# Side-chain swaps in a minibinder for the acetolactate synthase small subunit

The target was the acetolactate synthase small subunit.

Target sequence: MKHTISILCDDVPGVMTRISGLFSRRGFNIESLSVGVTDNPGKSRFTIVVNGDDTVLEQLRKQLQKLINVINVWDYKEESIVSREHALLKVKAISSNRAELLQLVSSIPARIIDSSGDLWTLEITGDTEDVSSFIDLFRHYGIVESIRTGKIALKRG

Starting binder sequence: SYEMLQEIGLTKEEARELFEISKKLRRIYMRIIKRLVEAGLVGSELFREVMARYHATRRMIALLDQILYIFREAEAAEAAQ

Predicted complex (target, then binder):
Amino acid sequence: MKHTISILCDDVPGVMTRISGLFSRRGFNIESLSVGVTDNPGKSRFTIVVNGDDTVLEQLRKQLQKLINVINVWDYKEESIVSREHALLKVKAISSNRAELLQLVSSIPARIIDSSGDLWTLEITGDTEDVSSFIDLFRHYGIVESIRTGKIALKRG
Amino acid sequence: SYEMLQEIGLTKEEARELFEISKKLRRIYMRIIKRLVEAGLVGSELFREVMARYHATRRMIALLDQILYIFREAEAAEAAQ
């Protein structure tokens, strides 16, 4: 079962090591992990997408809550969250395909943010499925490099 | 609004069914779009039409997600009374 785990923690040395240690010792299948500062000074928030057994993941959640400097741990159902992911994609934009590429980029939530020689760097935004689908469209032209943030999520409401 | 949904008689079950159908339809349109890209047809009328239907389906999914949230909130409020 896919789980979206959110962790609010103090932004202090060692907290990331303690959190990641619990995941690594348990050998969970982590699909994505993102972390960033919050609007509250000194606080950071993780969004971790894992596949695993509901019972095993509840045990992990309880262990995470016991860690020093971990403030809250939520395990969200997909229907209870709003989420987004961002990606950067470097594609071959050779003279023979540039017009077609521009039309494709203009037809999806994407933007050219850098162009140098025969390379365009695109930004792509959407939910996880959309980002995957949009990246797939560019394989036809040649993907030189890609990077995804992993999803971030907030509880709906 | 919840009141508006009740006036038209839309049920949570109907909204959930349409939501699931719409997600399947989104995937089908994306498969067609990918084939059109591979065939060099990005500039074609067919590509524009299928892409428009794909985005309309995405908008429907977002609307139904909001509708289902409204139903869940109304059910929680009734259970608390």

Every structure and outcome described here was predicted by computation, and none was measured in an experiment.

## Trial 1: Met51Arg and Asp65Glu

On the binder's helix 3, Met51 lay against the target's Ser107 and Ile108, and Asp65 formed a salt bridge with target Arg156. With Met51Arg and Asp65Glu, the design ranked worse, so the starting sequence remained the incumbent. Glu65 kept the bridge, while Arg51 hydrogen-bonded to the backbone of target Ser107 but left Ile108. Binder Phe47 also lost target Leu104, so poorer hydrophobic packing may have been responsible.

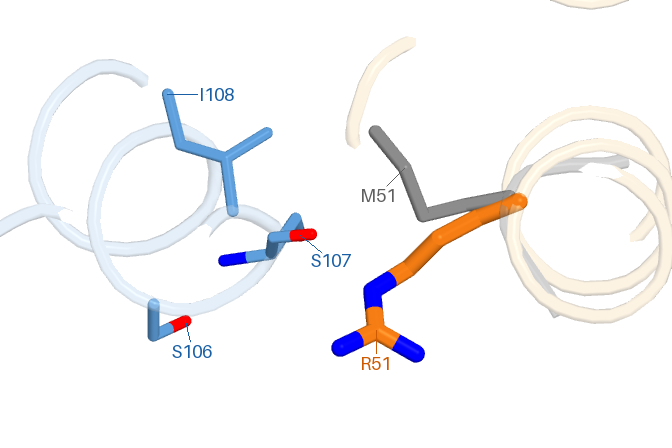
Met51Arg, with the old side chain gray, the new one orange, and target Ser106, Ser107 and Ile108 blue. Here and below, any dashes link polar atoms that lie close in one sampled model; the text counts only contacts that most of the models share.

## Trial 2: Asp65Leu

Asp65Leu removed the acid that paired with target Arg156. The variant ranked better and became the incumbent. Leu65 rested against target Glu78 and Glu79, and binder Arg16 and Arg26 gained salt bridges to target Glu79 and Asp130, respectively. Removing a negative charge near the glutamates probably outweighed the lost bridge.

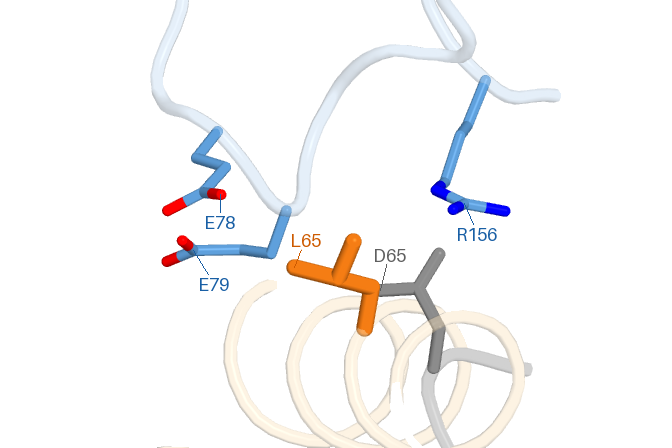
Asp65Leu with target Glu78, Glu79 and Arg156.

## Trial 3: Val42Arg and Tyr54Ala

Val42, in the binder's loop between helices 2 and 3, nestled against target Glu100, Gln103 and Leu104. Tyr54, on helix 3, hydrogen-bonded to target Asp130 and leaned on Phe134. Swapping them for arginine and alanine ranked far worse. No reliable binding pose emerged, leaving the two effects unresolved.

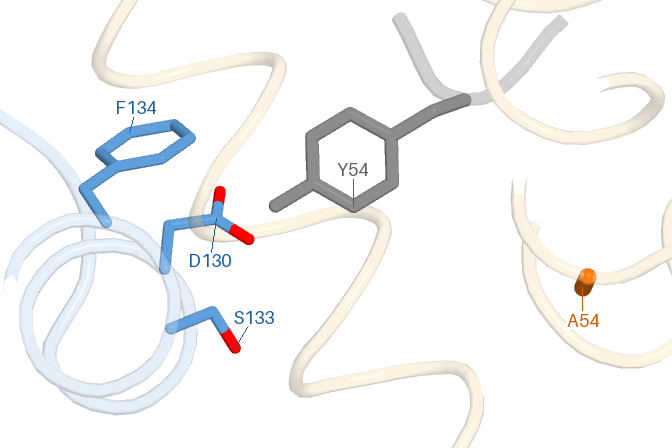
Tyr54Ala laid onto the earlier design's pose, with target Asp130, Ser133 and Phe134.

## Trial 4: Arg26His and Val42His

Histidine replaced both Arg26, which reached from helix 2 to bridge target Asp127, Glu129 and Asp130, and Val42, packed beside target Leu104. The pair ranked far worse and could not be placed confidently on the target. Lost charge pairing and disturbed loop packing were both plausible causes.

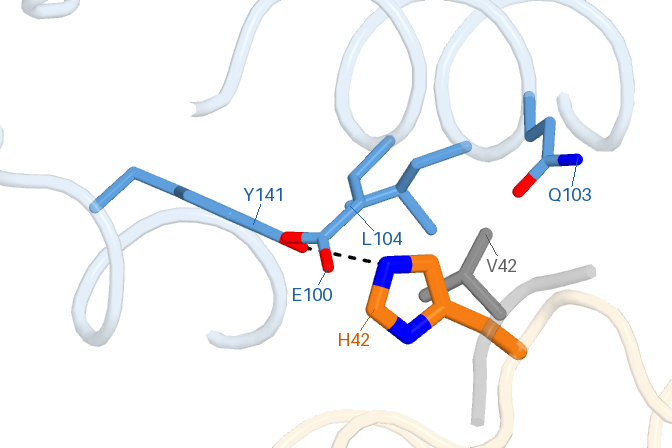
Val42His with target Glu100, Gln103, Leu104 and Tyr141.

## Trial 5: Val42Asn and Tyr69Ile

Val42Asn made the same loop contact polar, while Tyr69Ile removed a helix 3 ring that lay against target Glu79, Ser80 and Arg156. This design ranked far worse, with no dependable pose. Suspicion fell on the valine shared with trials 3 and 4, although each had carried a second swap.

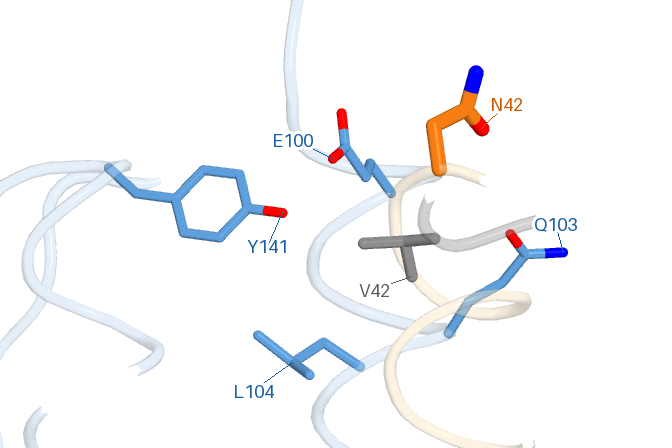
Val42Asn laid onto the earlier design's pose, with target Glu100, Gln103, Leu104 and Tyr141.

## Trial 6: Arg26Pro

Arg26Pro replaced the arginine that bridged target Asp127, Glu129 and Asp130. It ranked worse. Proline only grazed Glu129, and new bridges from binder Arg58 to Asp127 and Glu129 apparently did not compensate. Besides lacking a charge, proline may have strained the helix.

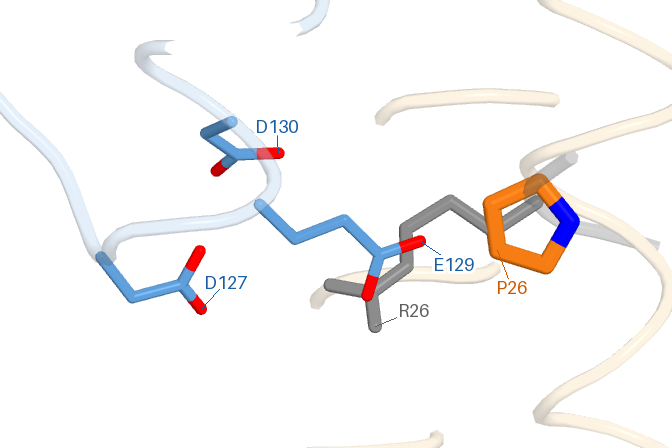
Arg26Pro with target Asp127, Glu129 and Asp130.

## Trial 7: Phe19Leu and Thr57Ala

Phe19, on helix 2, only brushed target Glu78, and Thr57, on helix 3, made no lasting target contact. With leucine and alanine in their places, the design ranked better and became the incumbent. Neither new residue engaged the target steadily. Binder Lys23 gained a salt bridge to target Glu78 while binder Arg27 lost one to Glu129, so the contacts gave no clear explanation.

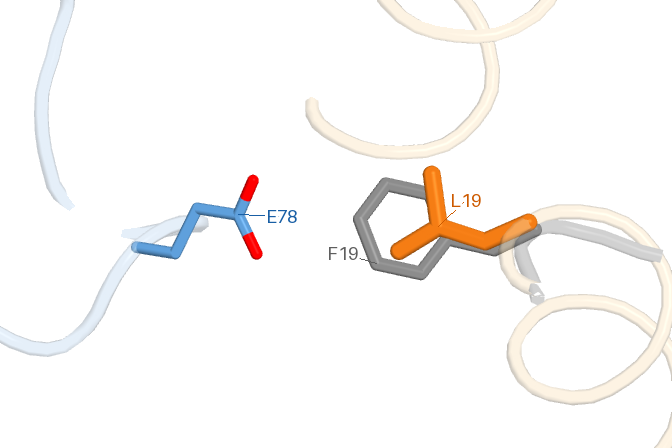
Phe19Leu with target Glu78.

## Trial 8: Tyr54Arg and His55Leu

Tyr54Arg changed the residue touching target Asp130 and Phe134, and His55Leu changed its neighbour, which hydrogen-bonded to the backbone of target Ser107. The result ranked worse. Arg54 bridged Asp130 and still touched Phe134, but Leu55 made no steady contact, and binder Arg58 lost its bridge to Asp130. The new bridge may simply have displaced an existing one.

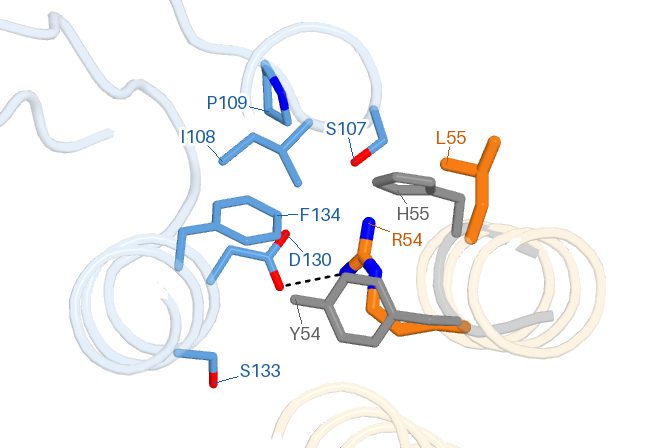
Tyr54Arg and His55Leu with target Ser107, Ile108, Pro109, Asp130, Ser133 and Phe134.

## Trial 9: Glu20Arg and Leu46Arg

Arginine replaced Glu20 on helix 2 and Leu46 on helix 3, neither in steady contact with the target. The design ranked better, and both swaps joined the incumbent. Neither arginine made a lasting contact, and binder Arg16 lost its bridge to target Glu79. The contacts did not explain the gain, though added positive charge may have suited the acidic site from a distance.

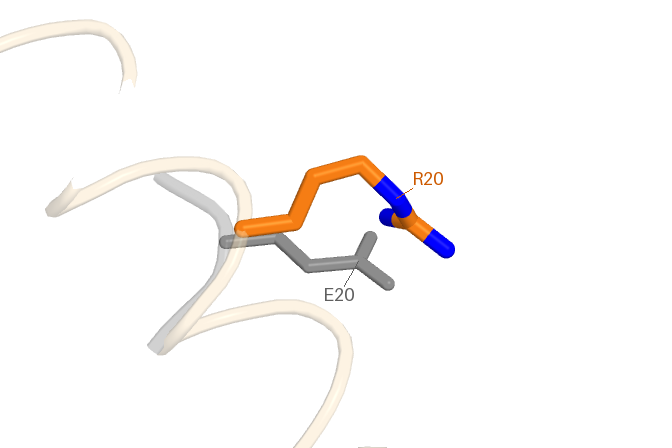
Glu20Arg, with no target residue near enough to draw.

## Trial 10: Lys34Arg and Tyr54Glu

Lys34, on helix 2, bridged target Asp136, while Tyr54 spanned target Asp130 and Phe134. Together, Lys34Arg and Tyr54Glu ranked worse. Arg34 shifted onto target Leu137, Glu54 scarcely reached Phe134, and binder Arg26 lost its bridges to target Asp127 and Glu129. The lost bridges and an acid placed near Asp130 could each have contributed.

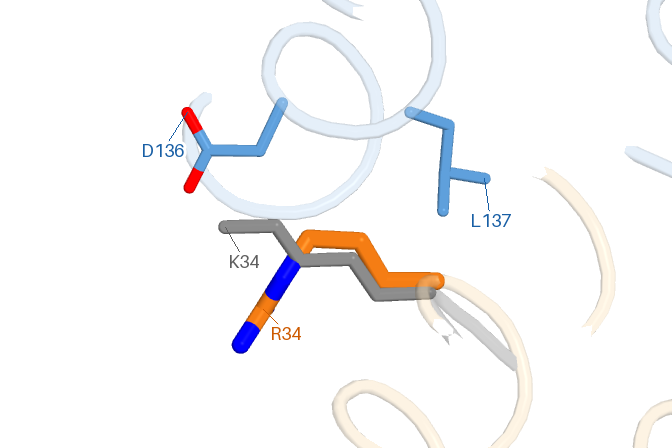
Lys34Arg with target Asp136 and Leu137.

## Trial 11: Tyr54Lys and Arg72His

Tyr54Lys altered the contact with target Asp130 and Phe134, and Arg72His replaced a helix 3 residue that touched target Lys77 and bridged Glu79. The variant ranked worse. Lys54 kept Phe134 and bridged Asp130, but binder Arg58 lost that partner, again suggesting competition. His72 made only faint contact with target Ser80.

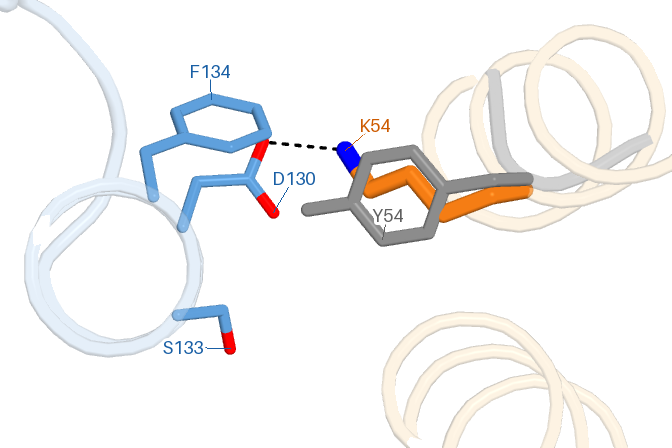
Tyr54Lys with target Asp130, Ser133 and Phe134.

## Trial 12: Arg26Asn and Gly43Asn

Asparagine replaced Arg26, the partner of target Asp127, Glu129 and Asp130, and the loop's Gly43, which skimmed target Gln103. This combination ranked worse. Asn26 only grazed Glu129, and Asn43 lightly touched target Glu100 and Gln103. As in trial 6, losing the positive charge was a likely cost.

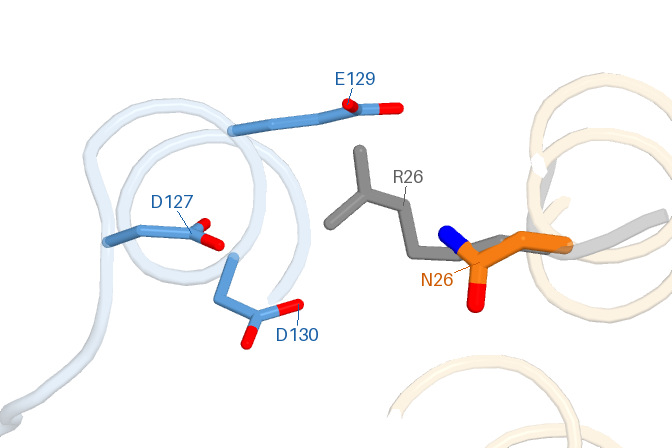
Arg26Asn with target Asp127, Glu129 and Asp130.

## Trial 13: Gln66Arg and Arg72Gln

On helix 3, Gln66 brushed target Arg156, and Arg72 bridged target Glu79. Gln66Arg with Arg72Gln ranked about the same, and the incumbent stayed. Arg66 sat near the like charge of Arg156, Gln72 hydrogen-bonded to target Ser80, and binder Arg16 regained its bridge to Glu79. Gains and losses seemingly cancelled.

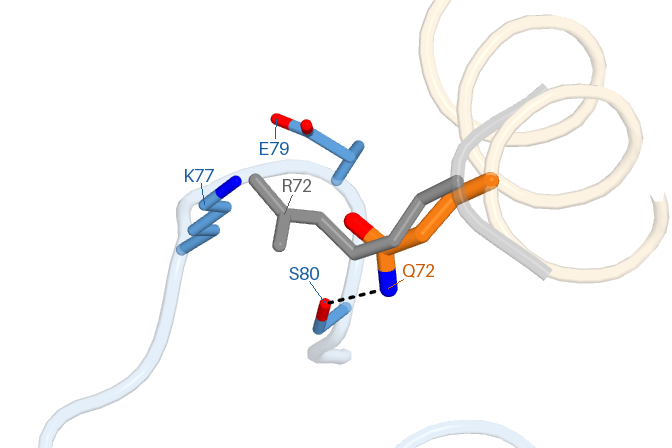
Arg72Gln with target Lys77, Glu79 and Ser80.

## Trial 14: Leu68Met

Leu68, which lay against target Glu79 from helix 3, became methionine. The ranking was essentially unchanged, and the swap was not kept. Met68 made the same contact, as might be expected of a similarly sized nonpolar side chain.

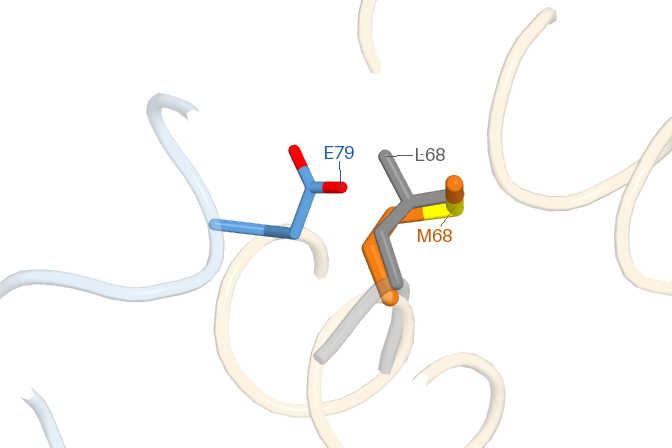
Leu68Met with target Glu79.

## Trial 15: Gly43Leu and Leu65Asp

Gly43Leu enlarged the loop residue skimming target Gln103, and Leu65Asp restored an acid where leucine had packed against target Glu78 and Glu79. The design ranked worse. Leu43 settled on target Ala99, Glu100 and Gln103, but binder Val42 lost target Leu104. Asp65 barely reached the target, and binder Lys23 lost its bridge to Glu78. Either loop displacement or charge repulsion could have been responsible.

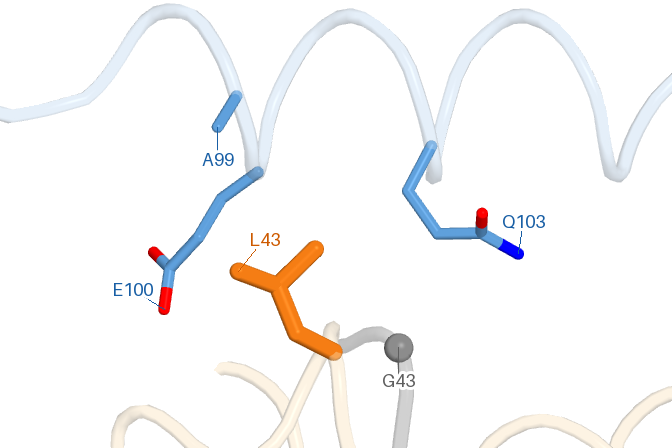
Gly43Leu with target Ala99, Glu100 and Gln103.

## Trial 16: Ala62Met and Leu68Lys

On helix 3, Ala62 grazed target Arg156 and Leu68 rested on target Glu79. Methionine and lysine in their places ranked worse. Met62 lightly touched target Arg84 and Arg156, while Lys68 kept its packing and added a salt bridge to Glu79. These contacts did not account for the decline.

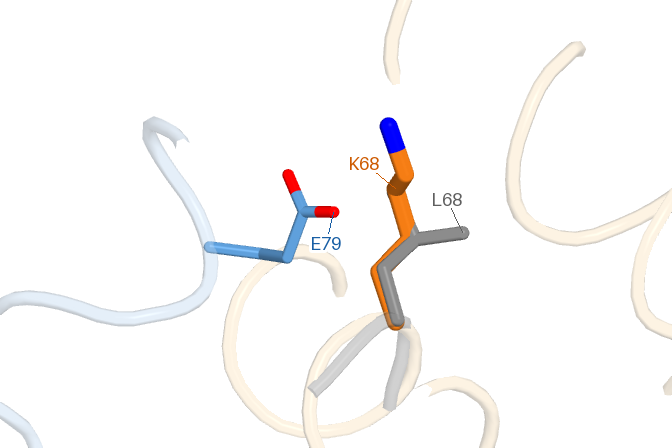
Leu68Lys with target Glu79.

## Trial 17: Ala62Glu and Leu65Lys

Ala62Glu and Leu65Lys introduced charges where alanine had grazed target Arg156 and leucine had touched target Glu78 and Glu79. The variant ranked about level with the incumbent, which was retained. Lys65 packed against and bridged Glu78, and Glu62 bridged Arg156 but approached target Asp127. Repulsion there may have offset the new bridges.

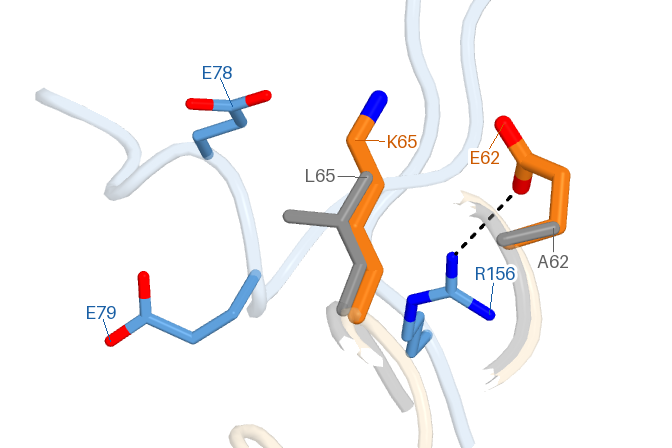
Leu65Lys and Ala62Glu with target Glu78, Glu79 and Arg156.

## Trial 18: Lys23Asn and His55Lys

Lys23, on helix 2, bridged target Glu78, and His55 hydrogen-bonded to the backbone of target Ser107. With Lys23Asn and His55Lys, the design ranked worse. Lys55 preserved the hydrogen bond, but Asn23 had no steady partner and binder Met51 lost target Ile108. Either loss may have mattered.

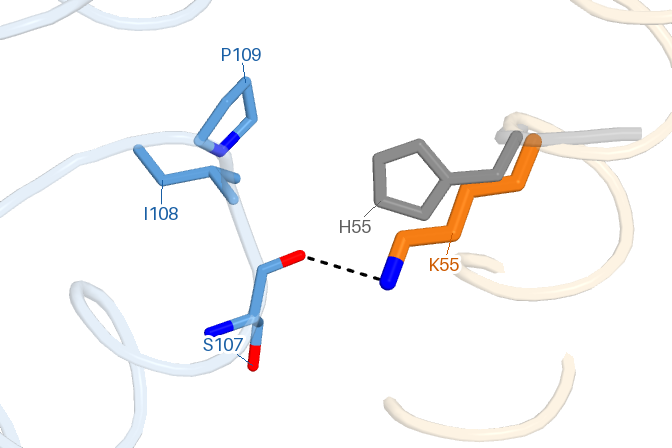
His55Lys with target Ser107, Ile108 and Pro109.

## Trial 19: Val42Ser

Val42Ser changed only the loop valine seated against target Glu100, Gln103 and Leu104. It ranked far worse. Serine merely brushed target Glu100, Gln103 and Tyr141, and binder Phe47 also lost Leu104. This lone swap suggested that valine's compact, nonpolar side chain anchored the region, consistent with trials 3 to 5.

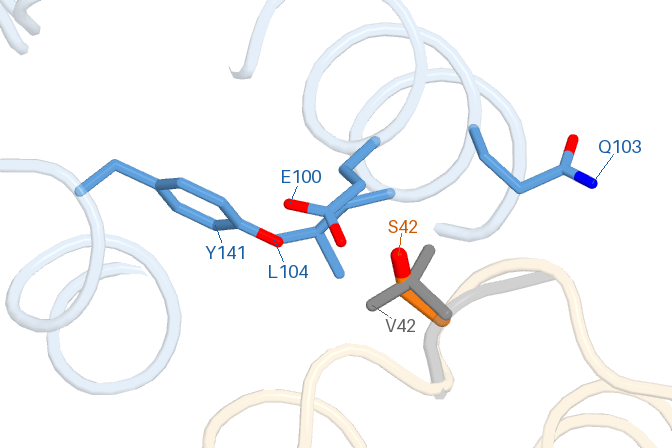
Val42Ser with target Glu100, Gln103, Leu104 and Tyr141.

## The final design

The best design came from trial 9 and carried Phe19Leu, Glu20Arg, Leu46Arg, Thr57Ala and Asp65Leu. It ranked far better than the start, and its interface was predicted with confidence.

Final binder sequence: SYEMLQEIGLTKEEARELLRISKKLRRIYMRIIKRLVEAGLVGSERFREVMARYHAARRMIALLLQILYIFREAEAAEAAQ

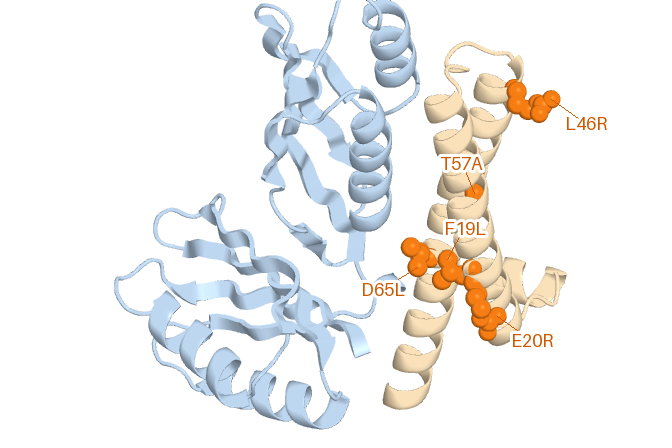
The final complex, with the target pale blue, the binder pale orange and side chains that differ from the start as orange spheres.

## What this target wants from a binder

The predictions favored a nonpolar centre. Binder Val42 appeared the most sensitive position tested, since every design lacking it ranked far worse. Binder Phe47 and Met51 covered target Leu104, Ser107 and Ile108, while binder Met30, Ile33 and Val37, which were never varied, lined the target helix from Ser133 to Tyr141. Tyrosine was favored at binder position 54, where it met target Phe134 and shared Asp130 with binder Arg58.

Around this centre, the predictions favored basic side chains facing target acids: Arg26 at Asp127, Glu129 and Asp130 and, less certainly, Lys23 at Glu78 and Lys34 at Asp136. Leucine was preferred to aspartate at binder position 65, and either leucine or methionine suited position 68.

They argued against polar or charged replacements for binder Val42, removing the charge at 26 and placing an acid at 65. Paired swaps also cautioned against a charge at 54. An added salt bridge was no guarantee of better predicted binding, particularly when an existing one was lost.